# Shaping an antibody against tubulin-specific chaperone A

The target is tubulin-specific chaperone A from Monodopsidaceae, possibly a single domain: MGSLTDQNTAGTDELLRQLKIKVGVARRLIKEAASYEKEAAAQEQKIAGMRTEGRDSYDIKKQEEVLQESYMMIPDSKSRLQAALEHLAAFLTQSRDVKEVQESDVYAEANELATQLVTADSSG

The starting binder is an antibody Fv: VH: EVKLLESGGGLVQPGGSQKLSCAASGFTLNNAWMSWVRQAPGKGLEWIGEIEKYGNKTNYTPSLKDKFIISRDNAKNTLYLQMSKVRSEDTALYYCARRTRIALYYWGQGTTLTVSS VL: DIVMTQAAFSNPVTLGTSASISCRSSKSLLKSDGLSSLYWYLQKPGQSPQLLIYQGVLRLSGVPDRFSSSGSGTDFTLRISRVEAEDVGVYYCAQYLEKPFTFGGGTKLEIK

Predicted starting complex, target first:
Amino acid sequence: MGSLTDQNTAGTDELLRQLKIKVGVARRLIKEAASYEKEAAAQEQKIAGMRTEGRDSYDIKKQEEVLQESYMMIPDSKSRLQAALEHLAAFLTQSRDVKEVQESDVYAEANELATQLVTADSSG
Amino acid sequence: EVKLLESGGGLVQPGGSQKLSCAASGFTLNNAWMSWVRQAPGKGLEWIGEIEKYGNKTNYTPSLKDKFIISRDNAKNTLYLQMSKVRSEDTALYYCARRTRIALYYWGQGTTLTVSS
Amino acid sequence: DIVMTQAAFSNPVTLGTSASISCRSSKSLLKSDGLSSLYWYLQKPGQSPQLLIYQGVLRLSGVPDRFSSSGSGTDFTLRISRVEAEDVGVYYCAQYLEKPFTFGGGTKLEIK
């Protein structure tokens, strides 16, 4: 393998590694946001059950504090996801002419994820 | 607020036994994998092991497996570490930690076990 | 067992400058999802460990963006830009790829 092809291959391998990381981050943050939403819904049902059973108000208040923490984590996780998708979209733009990126196994997923960006100035 | 409070440390003679407790508040243990981690004086962190959220599975650092038993009582919201045949190298600050989907995220303040003859 | 290796001390740094802390694993921590099972903790004097970075690159909510982590499978670096006095402590890397979970020996960050 010639020295020029070694450097081109190493540069392409780094771009593919960066793409996989950006896709992994976005995928992970989607999963985290969904988990917080599920946790909050389950906690809401738990609290409703406690009220129906006539449980002590102090115990209910403690569970409501746990629920409030979940409510705070949902917007934070979605904000972090938005930022990750913006970084992914920028990477796809910067690497649009690289065939090895376009032909990679993760490329289709990367583009699908990038379409999930929330545009604040244009209602979808 | 999530809090973890370890207790049951103190002075123990070599060859003895001790049981450490970890009281949890602000969450229910039945939603969490729990771990014990120790830190010998002036040393780093050593993972001892973990227990599944319902108690059906435990995993240990292999060198510690026969000396330590992790258990939980979800009704009391309490995690335990049973230690047997303790030696001077078991002198450490013992932490309990809650494993979240992210990592070992919530840690207690620790309880000190001193093994001295 | 996966061995995590860190130097015991970083080079002392001046407040407001950058510090780097290295971690090496005896086995690749890279997962099929493209992320590494690599975690960074800070233990401030007299305190229990606190998580800073998870999955190799993700900052925990509330951790300042002056903390970042990079690496390639077995070699990882935590970089702290604009070091502040409250950054003093011992930094541990950890892996949760395989059990037993293992920590590095810790690197003490020192201020000149």

Residues are numbered sequentially along each chain. H: marks the antibody's heavy chain and L: its light chain, while target residues have no prefix. All structures and binding effects described here are computed, and none has been measured.

The site is helical. The light chain's CDR-L1 and CDR-L2 loops cover a largely nonpolar strip formed by Ile21, Gly24, Val25, Leu29 and the stem of Arg28. Around it lie the charged Glu32, Glu39, Asp76 and Arg80, and the heavy chain reaches the site through CDR-H3.

## Trial 1: H:Gly26 and L:Leu35

The first trial puts arginine in place of H:Gly26, which has no steady target contact, and tryptophan in place of L:Leu35, which rests against Gly24, Val25 and Arg28. Predicted affinity is lower than for the starting design, and the variant cannot be placed reliably on the target. The large indole may crowd the helix, but either change could be responsible.

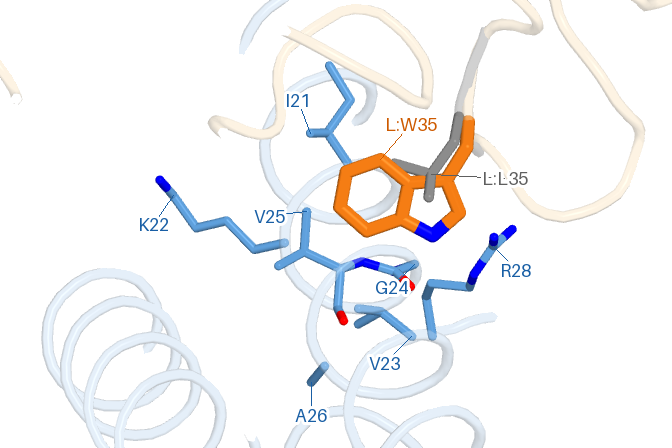
Tryptophan (orange) in place of L:Leu35 (gray), overlaid on the earlier pose beside target Gly24, Val25 and Arg28 (blue). Here and below, any dashes link polar atoms that lie close in one sampled model; a bond that most other predictions lack is treated as absent in the text.

## Trial 2: L:Leu35

Isoleucine goes in place of L:Leu35, on the same patch of Gly24, Val25 and Arg28. The variant underperforms in silico, and its binding position is uncertain. Since the two side chains are isomers, shape probably matters here: isoleucine branches closer to the backbone and may fit the helix less well.

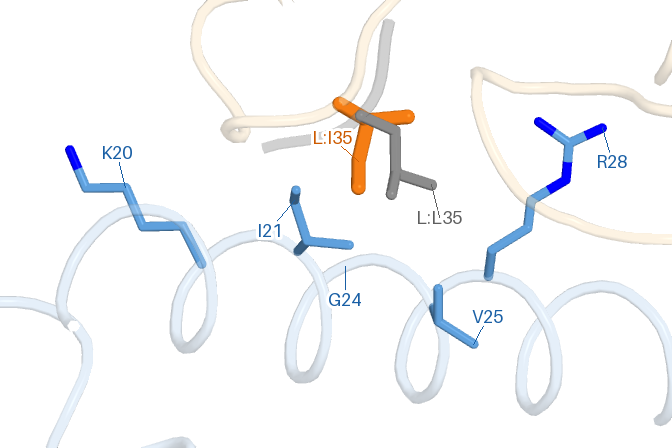
Isoleucine in place of L:Leu35, overlaid on the earlier pose near Gly24, Val25 and Arg28.

## Trial 3: H:Arg101 and L:Tyr54

Histidine goes in place of both H:Arg101 and L:Tyr54. The arginine forms a salt bridge with Glu39 and hydrogen-bonds through its backbone to Arg28. The tyrosine, a framework residue, lies against Glu32 and hydrogen-bonds to it and to Arg80.

Predicted affinity is lower, with no dependable model of the complex. Histidine is shorter than either residue and may fall short of their partners, although the two effects cannot be separated.

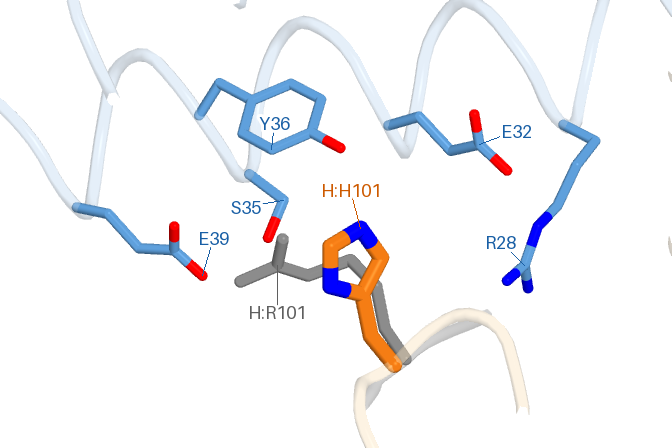
Histidine in place of H:Arg101, with Arg28, Glu32 and Glu39.

## Trial 4: L:Val57 and L:Leu58

This trial has leucine in place of L:Val57, which contacts Ile21, and valine in place of L:Leu58, which contacts Val25 and Leu29. The swap underperforms in silico and leaves the pose unresolved. Overall composition is unchanged, which suggests that the strip is sensitive to where the bulk sits.

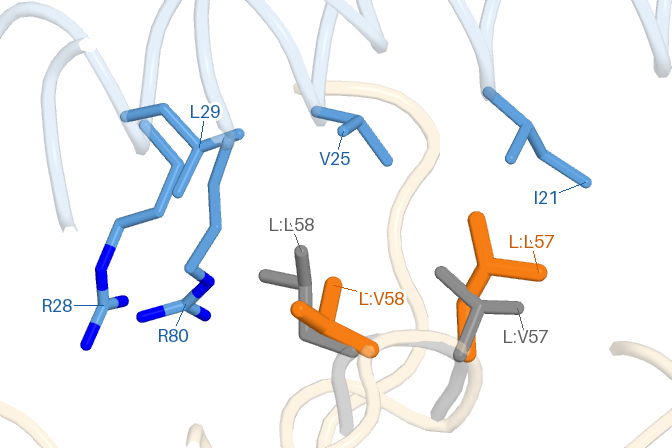
Leucine in place of L:Val57 and valine in place of L:Leu58, overlaid on the earlier pose near Ile21, Val25 and Leu29.

## Trial 5: L:Leu58

Methionine goes in place of L:Leu58, the residue against Val25 and Leu29. Predicted affinity is higher, and this becomes the best design so far. Methionine keeps both contacts and also reaches Arg28. Its long, flexible side chain probably follows the helix surface more closely while remaining nonpolar.

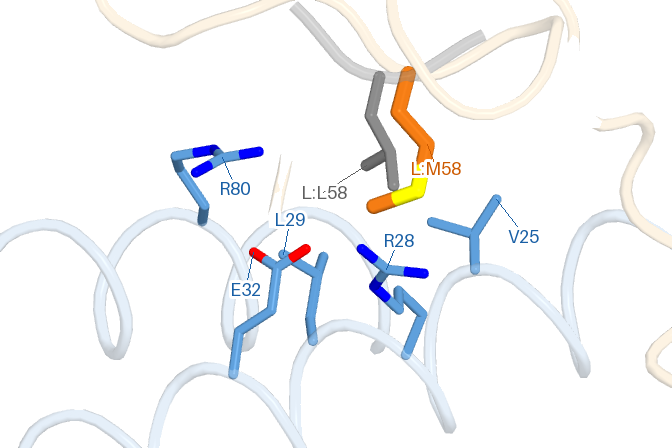
Methionine in place of L:Leu58, with Val25, Arg28 and Leu29.

## Trial 6: H:Leu29

Isoleucine goes in place of H:Leu29, a CDR-H1 residue that makes no consistent contact with the target. Predicted affinity is much lower, and no trustworthy pose emerges. Target contacts do not explain the loss. This position often points into the antibody, so the loop's support may be disturbed.

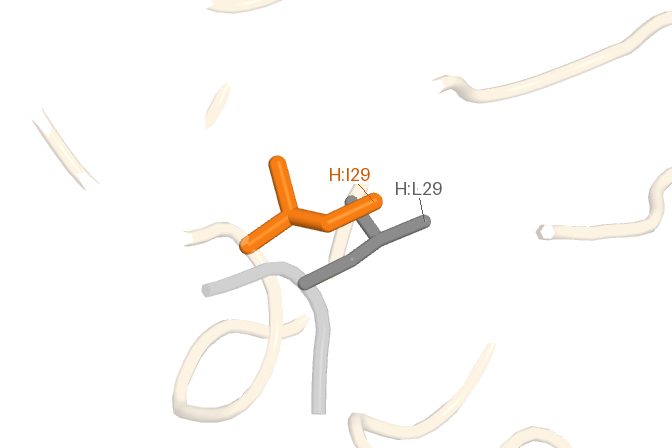
Isoleucine in place of H:Leu29, with no target residue near enough to show.

## Trial 7: H:Ile102 and L:Ser61

Valine goes in place of both H:Ile102, which grazes Arg28, Glu32 and Tyr36, and L:Ser61, which hydrogen-bonds to Asp76. The pair underperforms in silico by a wide margin, and the binding position is unclear. Valine cannot reproduce the serine's side-chain hydrogen bond, but shortening the CDR-H3 residue may matter too.

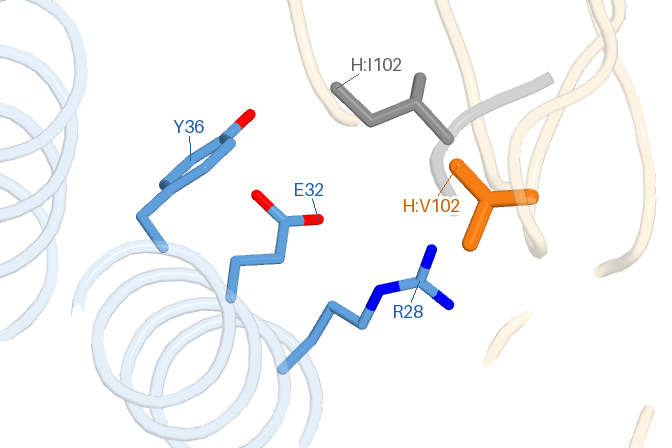
Valine in place of H:Ile102, overlaid on the earlier pose near Arg28, Glu32 and Tyr36.

## Trial 8: L:Gln55

The change is phenylalanine in place of L:Gln55, which leans on Arg28. Predicted affinity is lower. The ring still lies against Arg28, so the contacts offer no clear explanation. A polar amide may simply suit the charged surroundings better.

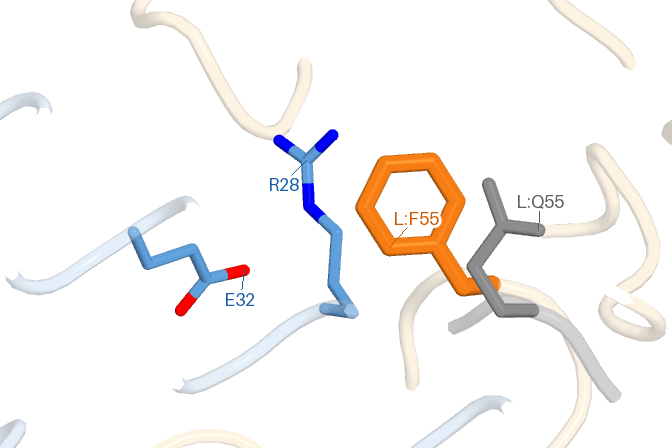
Phenylalanine in place of L:Gln55, with Arg28 and Glu32.

## Trial 9: L:Gly34

Tyrosine goes in place of L:Gly34, a CDR-L1 residue that only brushes Ile21. The variant strongly outperforms the best design so far in silico, and the tyrosine is carried forward alongside L:Met58.

The new side chain settles against Lys20, Val23, Val106 and Glu109 and hydrogen-bonds to Glu109. Next door, L:Leu35 regains its original contact with Arg28. The likely benefit is that the ring covers nonpolar surface that glycine leaves bare, while the hydroxyl finds an acidic partner.

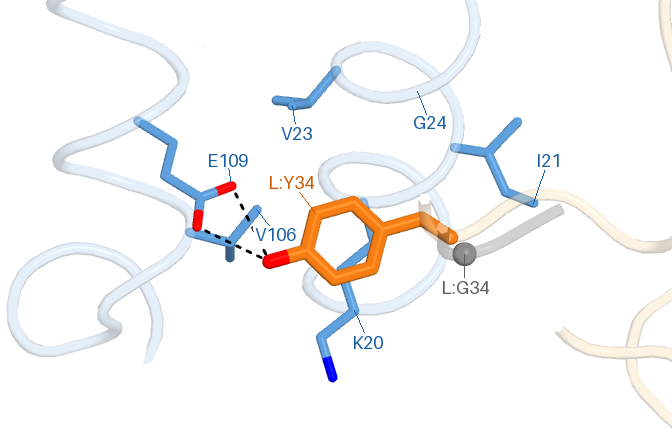
Tyrosine in place of L:Gly34, with Lys20, Val23, Val106 and Glu109.

## Trial 10: H:Gly26

Phenylalanine goes in place of H:Gly26, which now lies in faint contact with Val66. Predicted affinity is about the same, and the change is not kept. The ring meets Lys62, but this peripheral contact appears to add little.

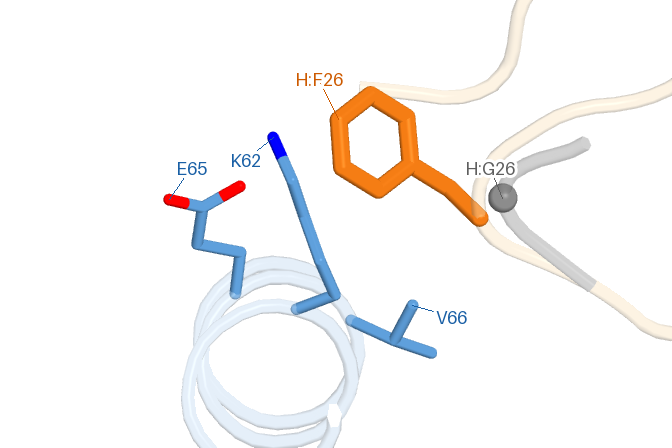
Phenylalanine in place of H:Gly26, with Lys62, Glu65 and Val66.

## Trial 11: H:Arg101 and L:Ser61

This trial combines leucine in place of H:Arg101 with aspartate in place of L:Ser61. The arginine bonds to Arg28 and Glu39 and now also rests against Ser35 and Tyr36, while the serine hydrogen-bonds to Asp76. In silico the variant performs on a par with the best design so far, which stays unchanged.

Leucine retains the backbone bond to Arg28 and lies against Glu32, giving up the salt bridge. Aspartate touches Asp76, bringing like charges together. The changes may offset each other, but the Glu39 salt bridge seems dispensable.

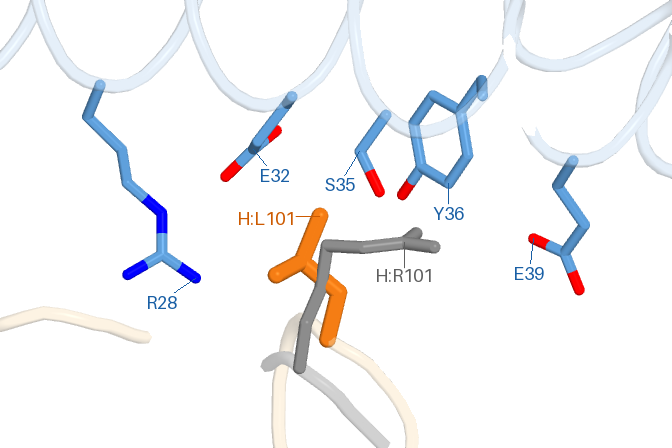
Leucine in place of H:Arg101, with Arg28, Glu32 and Glu39.

## Trial 12: H:Thr28

Alanine goes in place of H:Thr28, which has no stable contact with the target. Predicted affinity is essentially unchanged, so threonine stays. The alanine also stays clear of the target. Elsewhere, H:Arg98 gains a salt bridge with Glu69 and L:Tyr54 leans on Arg80, with no evident net benefit.

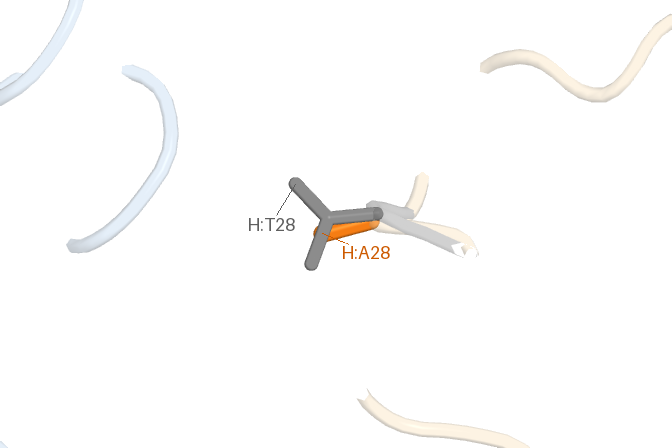
Alanine in place of H:Thr28, with the earlier binder overlaid on the new pose and no target residue near enough to show.

## Trial 13: L:Tyr34 and L:Arg59

Arginine goes in place of L:Tyr34, which spans Lys20, Val23, Val106 and Glu109, and isoleucine in place of L:Arg59, which makes a backbone hydrogen bond with Arg80. The combination underperforms in silico.

The new arginine touches Lys20 and forms a salt bridge with Glu109 but loses both valines. Isoleucine only skims Arg80, while H:Arg101 gains a hydrogen bond to Ser35. The new polar contacts apparently fail to repay the losses, which could come from either change.

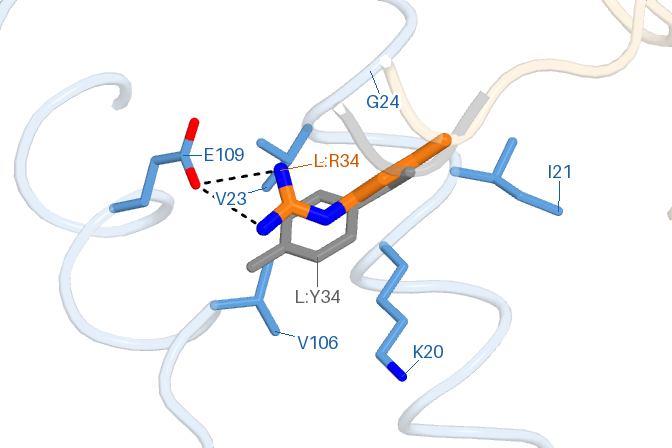
Arginine in place of L:Tyr34, with Lys20, Val23, Val106 and Glu109.

## Trial 14: L:Tyr34

Methionine goes in place of L:Tyr34, whose ring covers Lys20, Val23 and Val106 and whose hydroxyl meets Glu109. Predicted affinity is lower. Methionine keeps the lysine and valine contacts but loses Glu109, suggesting that nonpolar coverage supplies only part of tyrosine's value.

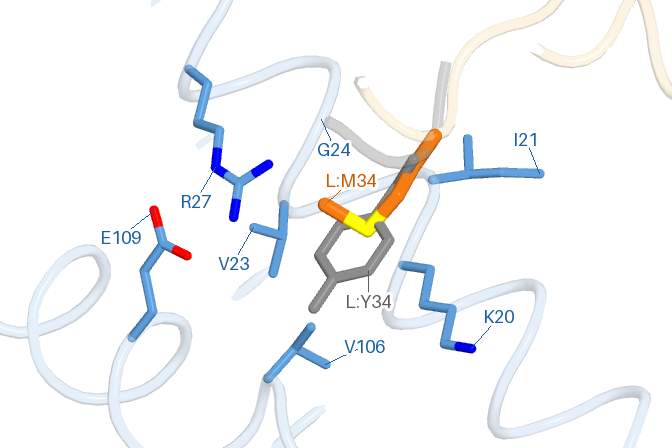
Methionine in place of L:Tyr34, with Lys20, Val23, Val106 and Glu109.

## Trial 15: L:Tyr34 and L:Val57

Here leucine goes in place of L:Tyr34, on the patch from Lys20 to Glu109, and alanine in place of L:Val57, against Ile21. Predicted affinity is far lower.

Leucine contacts Lys20, Val23 and Arg27 but misses Val106 and Glu109. Alanine makes only glancing contact with Ile21 and Val25, and L:Ser72 comes to rest on Arg17. Thinner packing at both changed positions plausibly contributes, in unknown proportions.

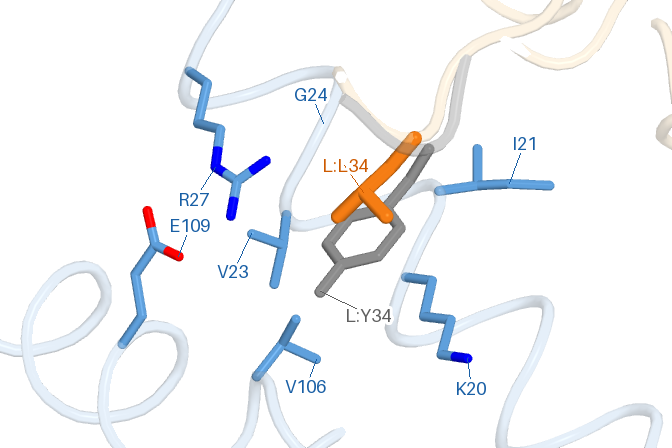
Leucine in place of L:Tyr34, with Lys20, Val23, Arg27, Val106 and Glu109.

## Trial 16: L:Tyr34

Glutamine goes in place of L:Tyr34, the partner of Lys20, Val23, Val106 and Glu109. This variant underperforms in silico. Only the Lys20 contact remains. Although an amide can donate hydrogen bonds, glutamine probably lacks the reach and broad nonpolar face that this patch favors.

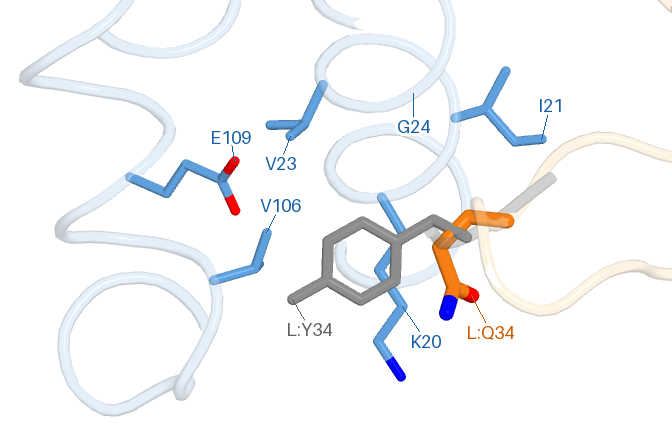
Glutamine in place of L:Tyr34, with Lys20, Val23, Val106 and Glu109.

## Trial 17: H:Gly26 and H:Arg101

Phenylalanine goes in place of H:Gly26, at the fringe near Val66, and glutamine in place of H:Arg101, which engages Arg28, Ser35, Tyr36 and Glu39. Predicted affinity is higher, and both changes are kept.

Phenylalanine only brushes Glu65 and Val66. Glutamine gives up the salt bridge, preserves the backbone bond to Arg28, lies against Glu32 and Tyr36, and hydrogen-bonds to the backbone of Glu32. Because the phenylalanine alone makes little difference in trial 10, glutamine's closer fit to the helix is the likelier cause, though the two may act together.

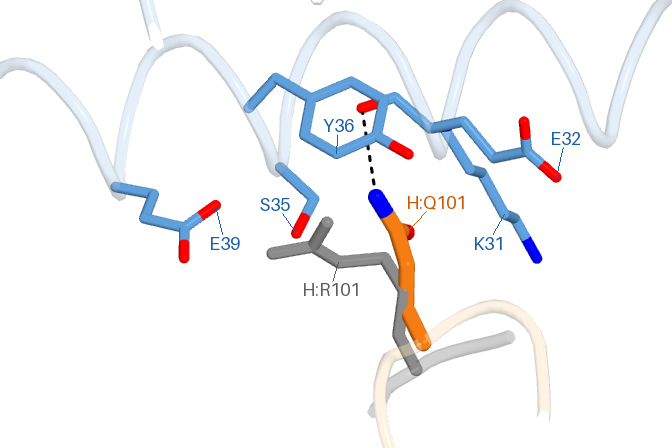
Glutamine in place of H:Arg101, with Glu32, Tyr36 and Glu39.

## The resulting design

The design from trial 17 is the best overall: VH: EVKLLESGGGLVQPGGSQKLSCAASFFTLNNAWMSWVRQAPGKGLEWIGEIEKYGNKTNYTPSLKDKFIISRDNAKNTLYLQMSKVRSEDTALYYCARRTQIALYYWGQGTTLTVSS VL: DIVMTQAAFSNPVTLGTSASISCRSSKSLLKSDYLSSLYWYLQKPGQSPQLLIYQGVMRLSGVPDRFSSSGSGTDFTLRISRVEAEDVGVYYCAQYLEKPFTFGGGTKLEIK

It differs from the start by H:Phe26, H:Gln101, L:Tyr34 and L:Met58. Its predicted affinity is much higher, and its interface is modelled with confidence.

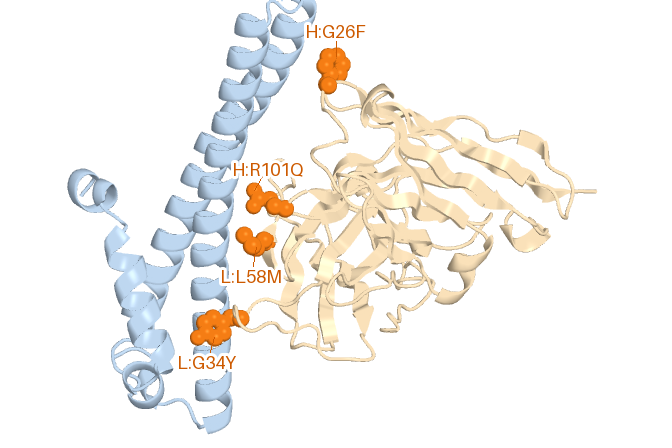
The whole final complex, with the target pale blue, the binder pale orange and the changed side chains as orange spheres.

## What this target wants from a binder

The predictions favor an interface carried mainly by the light chain. At L:34 they favor tyrosine, which both covers Lys20, Val23 and Val106 and hydrogen-bonds to Glu109. The central strip suits well-fitted nonpolar side chains: L:Leu35 over Gly24 and Val25, L:Val57 against Ile21, and flexible L:Met58 across Val25, Arg28 and Leu29.

The favored design meets the charged rim with polar groups. L:Tyr54 bonds to Glu32 and Arg80, L:Ser61 bonds to Asp76, and L:Gln55 rests on Arg28. The backbones of L:Arg59 and L:Gly71 bond to Arg80 and Arg17, respectively. In CDR-H3, neutral H:Gln101 fits along the helix at Arg28, Glu32 and Tyr36, with no apparent need for a salt bridge to Glu39.

The predictions argue against giving up the tyrosine at L:34, against phenylalanine at L:55, and against swapping the side chains at L:57 and L:58. They also disfavor isoleucine at L:35 and especially at H:29, where even a conservative change outside the interface carries a large predicted cost.